# Side-chain changes in a nanobody designed against NLRC5

The starting design was a nanobody modeled on a sequence from *Bombina bombina* NLRC5, possibly a single domain of that protein.

Target: MLPRLKHLRNLDLKLCGILDNIFKTLAHGFRSCQHLEEIILSWNSIGDEGACALATELNHMRKLRILDLEKNQITKQGAESVTQALISCLRIQVVRLWGNKISKDDEERLLEQEPRITF

Starting nanobody: QVQLVESGGGVVQPGRSLRLSCAASGSTLINLLMGWYRQAPGKQRELVASILTGFNITNYADSVKGRFTISRDNSKNTMYLQMNSLKPEDTAVYYCYAVEVTAISEGTVRGSLYWGQGTQVTVSS

Predicted starting complex, target first:
Amino acid sequence: MLPRLKHLRNLDLKLCGILDNIFKTLAHGFRSCQHLEEIILSWNSIGDEGACALATELNHMRKLRILDLEKNQITKQGAESVTQALISCLRIQVVRLWGNKISKDDEERLLEQEPRITF
Amino acid sequence: QVQLVESGGGVVQPGRSLRLSCAASGSTLINLLMGWYRQAPGKQRELVASILTGFNITNYADSVKGRFTISRDNSKNTMYLQMNSLKPEDTAVYYCYAVEVTAISEGTVRGSLYWGQGTQVTVSS
């Protein structure tokens, strides 16, 4: 898989039925795809464990600019993990988190901390 | 179209072993990940095991760690689940699944998740 995809720039996994524990395993492969610029994961069932697993991989993804996690199952905890990881990810331009399980108050606090996140 | 076919299910006594197989056919896609889910009567589907293609990275449900082993034969495009020390609570329909991608434009791939039809495993005296 990963050696054949090492040149990949865009990965679209929108509406794939991906469950959180499947994604947790899949996310570990992302560190080997160092040319990725855009990852679309919208409309799946990714939760906090998957989001945290992805967050640990973000610093290996030196070209990533767009991360779309809209319409998943992420709560405050997963969103905070991603937000913390963004501190070291200077090339990321936007992280989309609309339609998850994050309260409006938490969305406002996260946006103040990290303006690259959209709700 | 990718077809996933499970085999190896059956009825066994507690403490015995079974080996499930999942063969993928008709695929020209790039496989990212394969694994097993199960669904017992009246319960939600749960992950049993998964294996990331190209790495020896696996994930197991806590309830099967130490008893089940997922493995893969890339030359045959077949995935296996070795199930040892089976318990009545392992009784379920077992489904294999695969995440596979195809190119849709230069530098861009689109993924899909595929499921098998399921194979029954029953553990009872």
């Amino acid at each position: 898989m990963l050696p054949r995809l090492k040149h990949l720039r865009n990965l679209d996994l929108k509406l794939c039925g991906i469950l959180d524990n499947i994604f947790k395993t899949l996310a570990h492969g992302f560190r080997s795809c160092q040319h990725l610029e855009e990852i679309i994961l919208s409309w799946n069932s990714i939760g906090d464990e998957g989001a945290c697993a992805l967050a640990t991989e973000l610093n290996h993804m030196r070209k990533l600019r767009i991360l779309d996690l809209e319409k998943n199952q992420i709560t405050k905890q997963g969103a905070e993990s991603v937000t913390q990881a963004l501190i070291s990810c200077l090339r990321i331009q936007v992280v989309r988190l609309w339609g998850n399980k994050i309260s409006k108050d938490d969305e406002e606090r996260l946006l103040e901390q990290e303006p690259r996140i959209t709700f | 179209q990718v077809q996933l076919v499970e085999s190896g299910g059956g009825v066994v006594q507690p403490g015995r072993s079974l080996r499930l197989s999942c063969a993928a056919s008709g695929s020209t896609l790039i496989n990212l990940l394969m694994g097993w889910y199960r669904q017992a009567p009246g319960k939600q589907r749960e992950l049993v095991a998964s294996i990331l293609t190209g790495f020896n990275i696996t994930n197991y449900a806590d309830s099967v760690k130490g008893r089940f082993t997922i493995s893969r034969d890339n030359s045959k495009n077949t995935m296996y689940l070795q199930m040892n020390s089976l318990k009545p609570e392992d009784t379920a329909v077992y489904y294999c699944y695969a995440v596979e991608v195809t190119a849709i434009s230069e530098g861009t791939v689109r993924g899909s998740l595929y499921w098998g039809q399921g194979t029954q495993v029953t553990v009872s005296s």

Numbering runs sequentially along each chain, not by an antibody scheme. All structures and binding outcomes were computed, and nothing was measured.

CDR3 residues G107, V109 and G111 formed backbone hydrogen bonds along target R9, N10 and D12, at the edge of a strand. CDR1 covered the target's N-terminus, while CDR2 and framework residues met the helix bearing target N21 to S32. Each design was built on and compared with the incumbent, the best design to that point.

## 1. R110M

The R110M complex was predicted to be about as tight as the starting one. In CDR3, arginine had formed a salt bridge with target D12 and a hydrogen bond to the target K14 backbone. Methionine only packed against D12, suggesting that the charge pair was dispensable. The change was not kept.

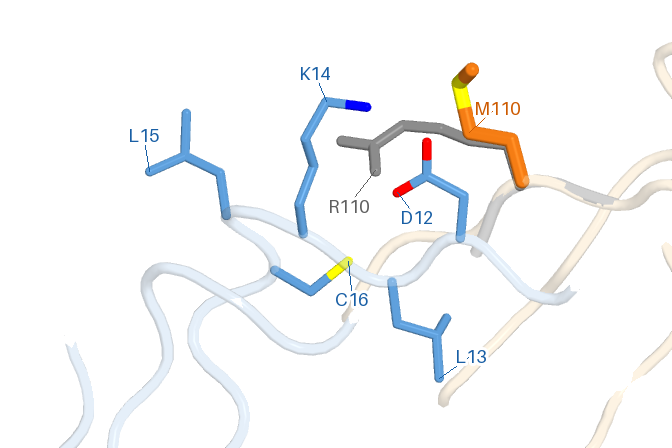
R110M near target D12 and K14, with the old side chain gray, the new one orange and target residues blue. Dashes in these pictures mark polar contacts in a single prediction; a bond that most other predictions lack is treated as absent in the text.

## 2. L32I

The modeled complex suggested that L32I left binding essentially unchanged. This CDR1 residue lost contact with target M1 but still met target L26, and either hydrophobic isomer seemed adequate. The incumbent stood.

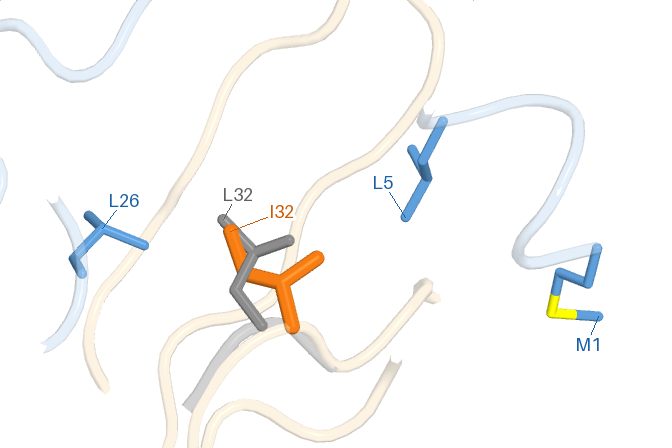
L32I with target M1, L5 and L26.

## 3. R110Q/L113H

R110Q/L113H made for a binder of similar predicted strength. In CDR3, glutamine replaced the salt bridge to target D12 with a hydrogen bond. Histidine traded leucine's contact with target G17 for packing on L15 and C16 and hydrogen bonds to the K14 and L15 backbone. The pose shifted, with gains and losses elsewhere that may have canceled. Neither change was kept.

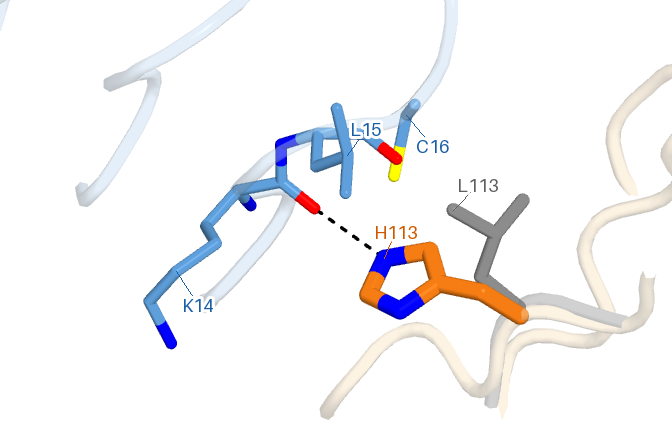
L113H near target K14, L15 and C16, with the old binder overlaid on the new pose.

## 4. V99L

With V99L, predicted binding improved. Valine in CDR3 had only grazed target I22, whereas the longer leucine reached target L13 and L26. It probably filled hydrophobic space between strand and helix. This design became the incumbent.

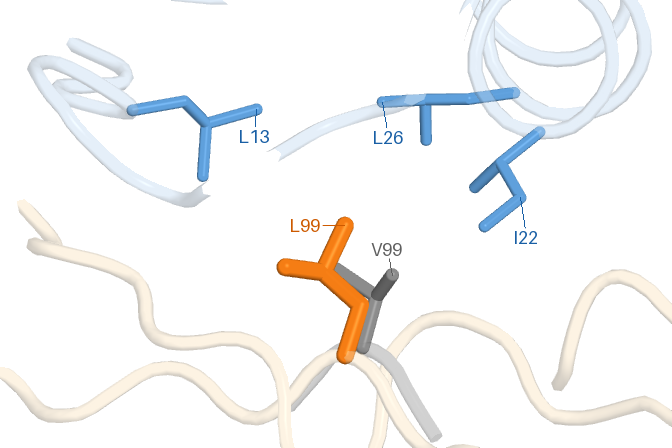
V99L with target L13, I22 and L26.

## 5. L32I/T108S

The L32I/T108S variant was predicted to bind more tightly than the incumbent. Binder residue 32 moved from target L5 and L26 toward L2. In CDR3, serine kept threonine's hydrogen bond to target N10 but lost its packing there. These contacts did not readily explain the gain, and although L32I had been neutral in an earlier background, neither change was isolated in this one. Both were carried forward.

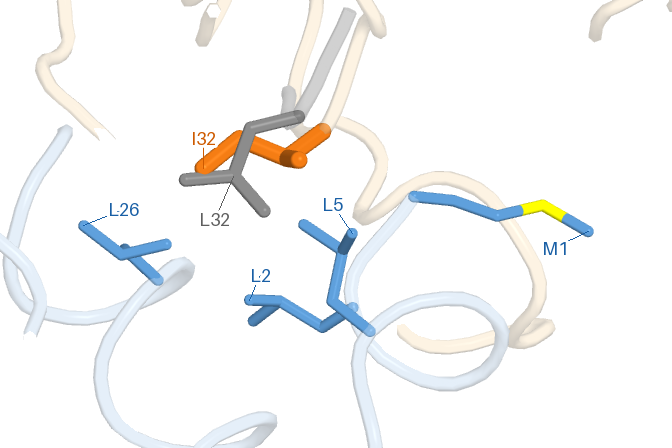
L32I with target M1, L2, L5 and L26.

## 6. T53S

Modeling suggested that T53S made little difference to binding. Both CDR2 side chains rested against target M1, so threonine's methyl group apparently added little. Threonine stayed.

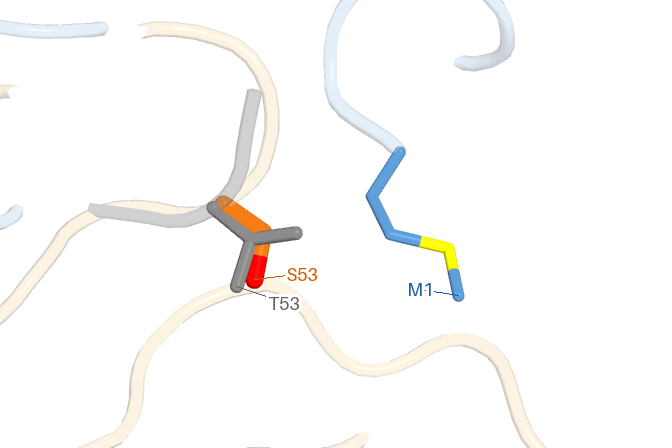
T53S beside target M1.

## 7. I57Y/E106P

I57Y/E106P gave a better predicted binder. In CDR2, isoleucine had touched target H28, while tyrosine spanned both T25 and H28, a turn apart on the helix. Nearby, binder L52 moved from target L26 to H28, and binder F55 gained H28 and G29. Proline in CDR3 preserved the backbone hydrogen bond to target R9. Broader helix coverage or a stiffer loop could each have helped. Both changes entered the incumbent.

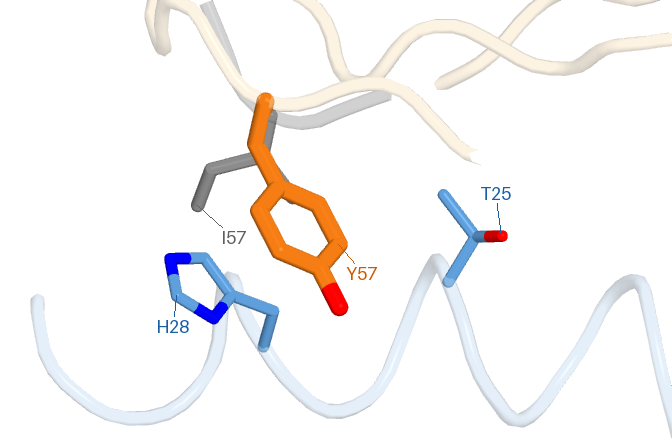
I57Y with target T25 and H28.

## 8. F55T/L113S

With F55T/L113S, predicted binding held steady. Phenylalanine in CDR2 had covered target P3, H28, G29 and S32, whereas threonine merely brushed M1 and P3. Serine replaced a loosely placed leucine, packing on target C16 and hydrogen-bonding to its backbone. This, or new contacts from binder L47, S50 and L52, may have offset the lost ring. The incumbent stood.

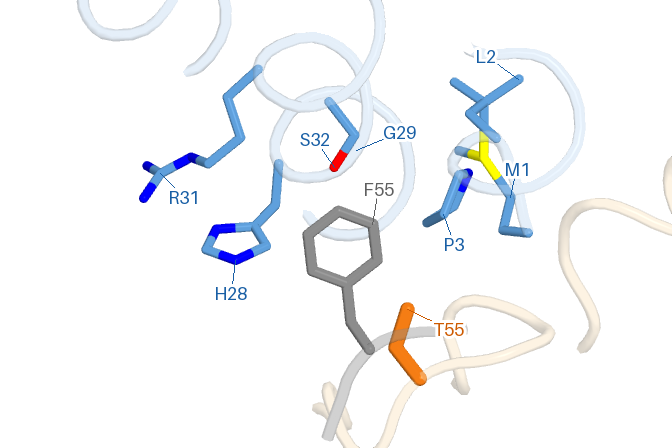
F55T near target P3, H28, G29 and S32.

## 9. Y57R

The Y57R complex was predicted to be weaker than the incumbent's. Arginine hydrogen-bonded to and packed on target H28 but lost T25, and binder L52 and F55 no longer packed on H28. The helix surface appeared to suit a broad ring better than a flexible, charged chain. Tyrosine was retained.

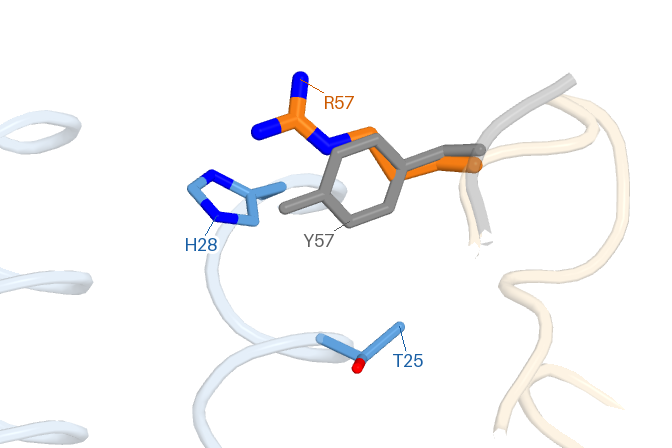
Y57R with target T25 and H28.

## 10. T28G/I30Y

The model indicated no appreciable effect of T28G/I30Y on binding. In CDR1, residue 28 had no stable target contact in either form. Tyrosine exchanged isoleucine's contacts with target M1 and L5 for R4, while binder I32 and T53 lost target L2 and M1, respectively. N-terminal packing thus seemed adaptable. Neither change was kept.

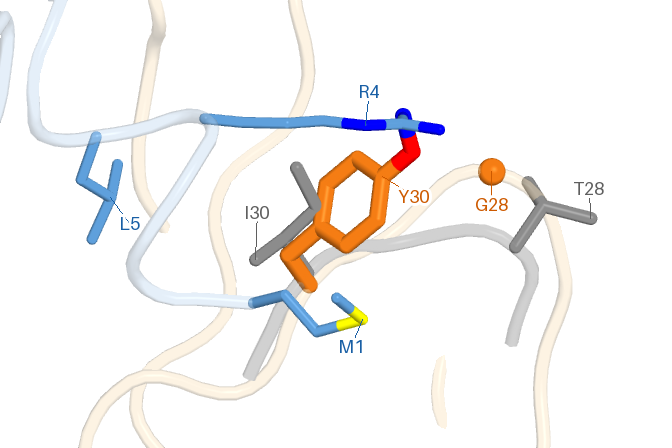
T28G/I30Y near target M1, R4 and L5.

## 11. I30Y

I30Y alone left predicted binding about the same. This time tyrosine lay against target L2 in place of M1 and L5. Its differing partners in the two designs suggested that the position had no tightly defined pocket. Isoleucine stayed.

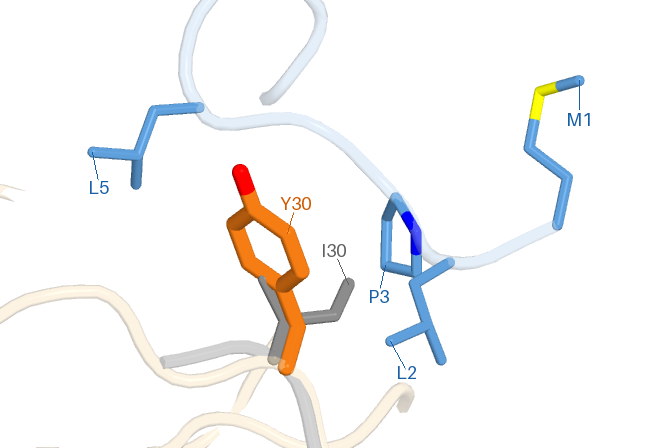
I30Y with target M1, L2, P3 and L5.

## 12. L99V/G107T

With L99V/G107T, computed binding was little changed. Valine gave up leucine's packing on target L13 and L26, only skimming L13 and I22. Threonine kept the backbone bonds to target R9 and N10 and added packing on R9, although binder P106 lost its bond to R9. Given the earlier V99L result, threonine may have compensated for the smaller residue 99, but it was not tested alone. The incumbent stood.

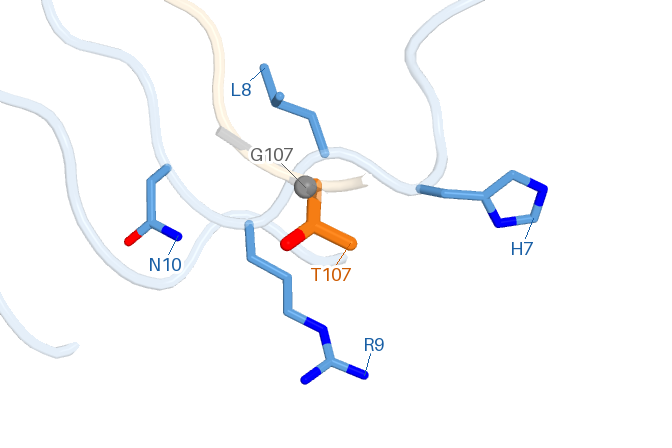
G107T beside target H7, L8, R9 and N10.

## 13. I32S/G111T

The I32S/G111T variant was predicted to bind far less tightly than the incumbent. No reliable pose emerged, so new contacts could not be assigned. Serine removed a hydrophobic side chain that had met target L2 and L26, and threonine added bulk where glycine's backbone had paired with target D12. Either could have been responsible, and both were discarded.

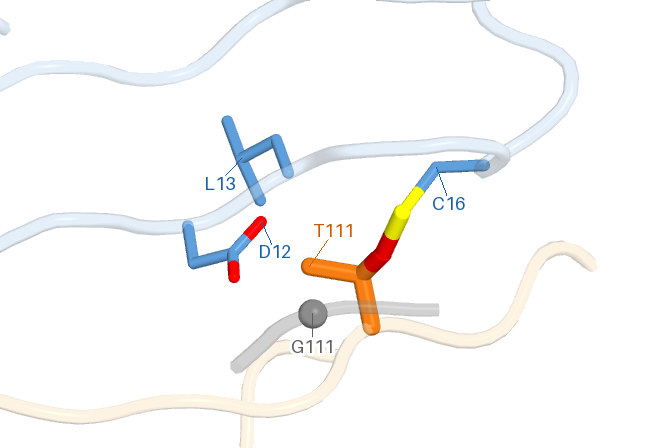
G111T near target D12, L13 and C16.

## 14. F55T/G107Y

Modeled binding with F55T/G107Y was comparable to the incumbent's. Threonine again gave up phenylalanine's helix contacts, only grazing target P3. Tyrosine packed on target H7 and R9 and preserved the backbone bonds to R9 and N10, while binder P106 lost its bond to R9. Position 107 apparently had room for a ring, which may have offset the loss at 55. Neither change was kept.

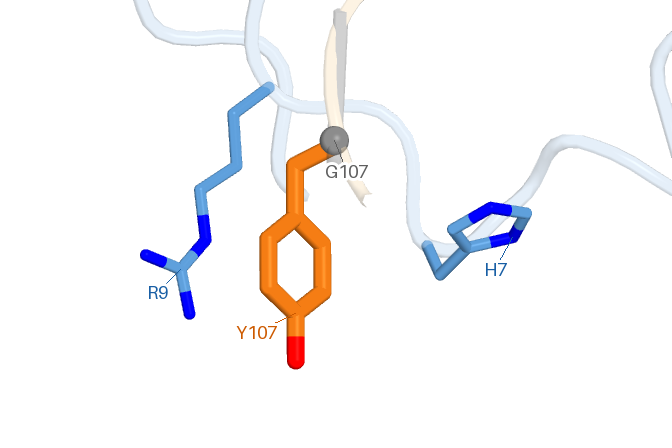
G107Y with target H7 and R9.

## 15. P106S/G111R

P106S/G111R made for a much worse predicted binder, and its pose could not be placed with confidence. Previously, the backbones of binder P106 and G111 had bonded to target R9 and D12, respectively. Serine could have loosened the loop, and arginine could have crowded the strand pairing. Both large losses involved replacing G111, which implicated that position without isolating it. The changes were discarded.

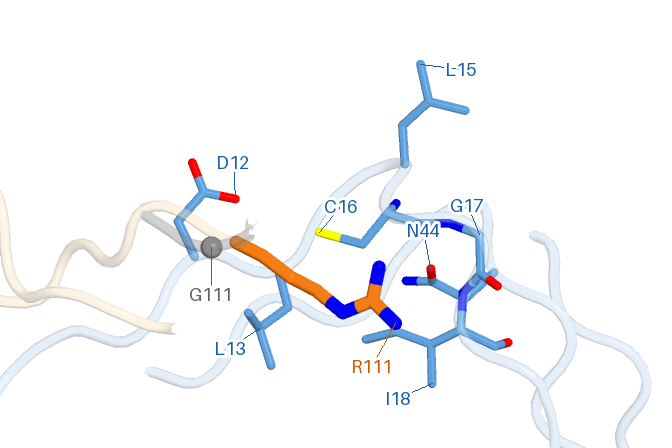
G111R near target D12, L13 and C16, with the variant overlaid on the earlier design's pose.

## The resulting design and what the target favors

The best design was design 7, carrying L32I/I57Y/V99L/E106P/T108S. It had a confidently modeled interface and was predicted to bind far better than the start.

Final nanobody: QVQLVESGGGVVQPGRSLRLSCAASGSTLINILMGWYRQAPGKQRELVASILTGFNYTNYADSVKGRFTISRDNSKNTMYLQMNSLKPEDTAVYYCYALEVTAISPGSVRGSLYWGQGTQVTVSS

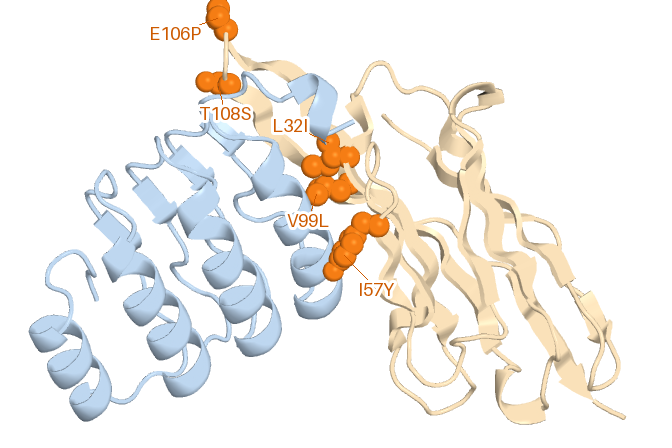
The final complex, with the target pale blue, the binder pale orange and side chains that differ from the start shown as orange spheres.

The predictions favored a CDR3 paired backbone to backbone with target R9, N10 and D12 through binder residues 107, 109 and 111. Beside it, they favored leucine at 99 to reach target L13 and L26, a hydrophobic residue at 32 and tyrosine at 57 across target T25 and H28. Binder Y37, Y97 and W115 packed around target I22, although they were never varied.

Positions 30, 53 and 110 tolerated the substitutions tried, as did 55, 107 and 113 within paired changes. Extra hydrogen bonds did not by themselves improve predicted binding. The predictions argued against arginine at 57 and, with the caveat that these changes were only tested in pairs, against serine at 32 or 106 and especially anything larger than glycine at 111.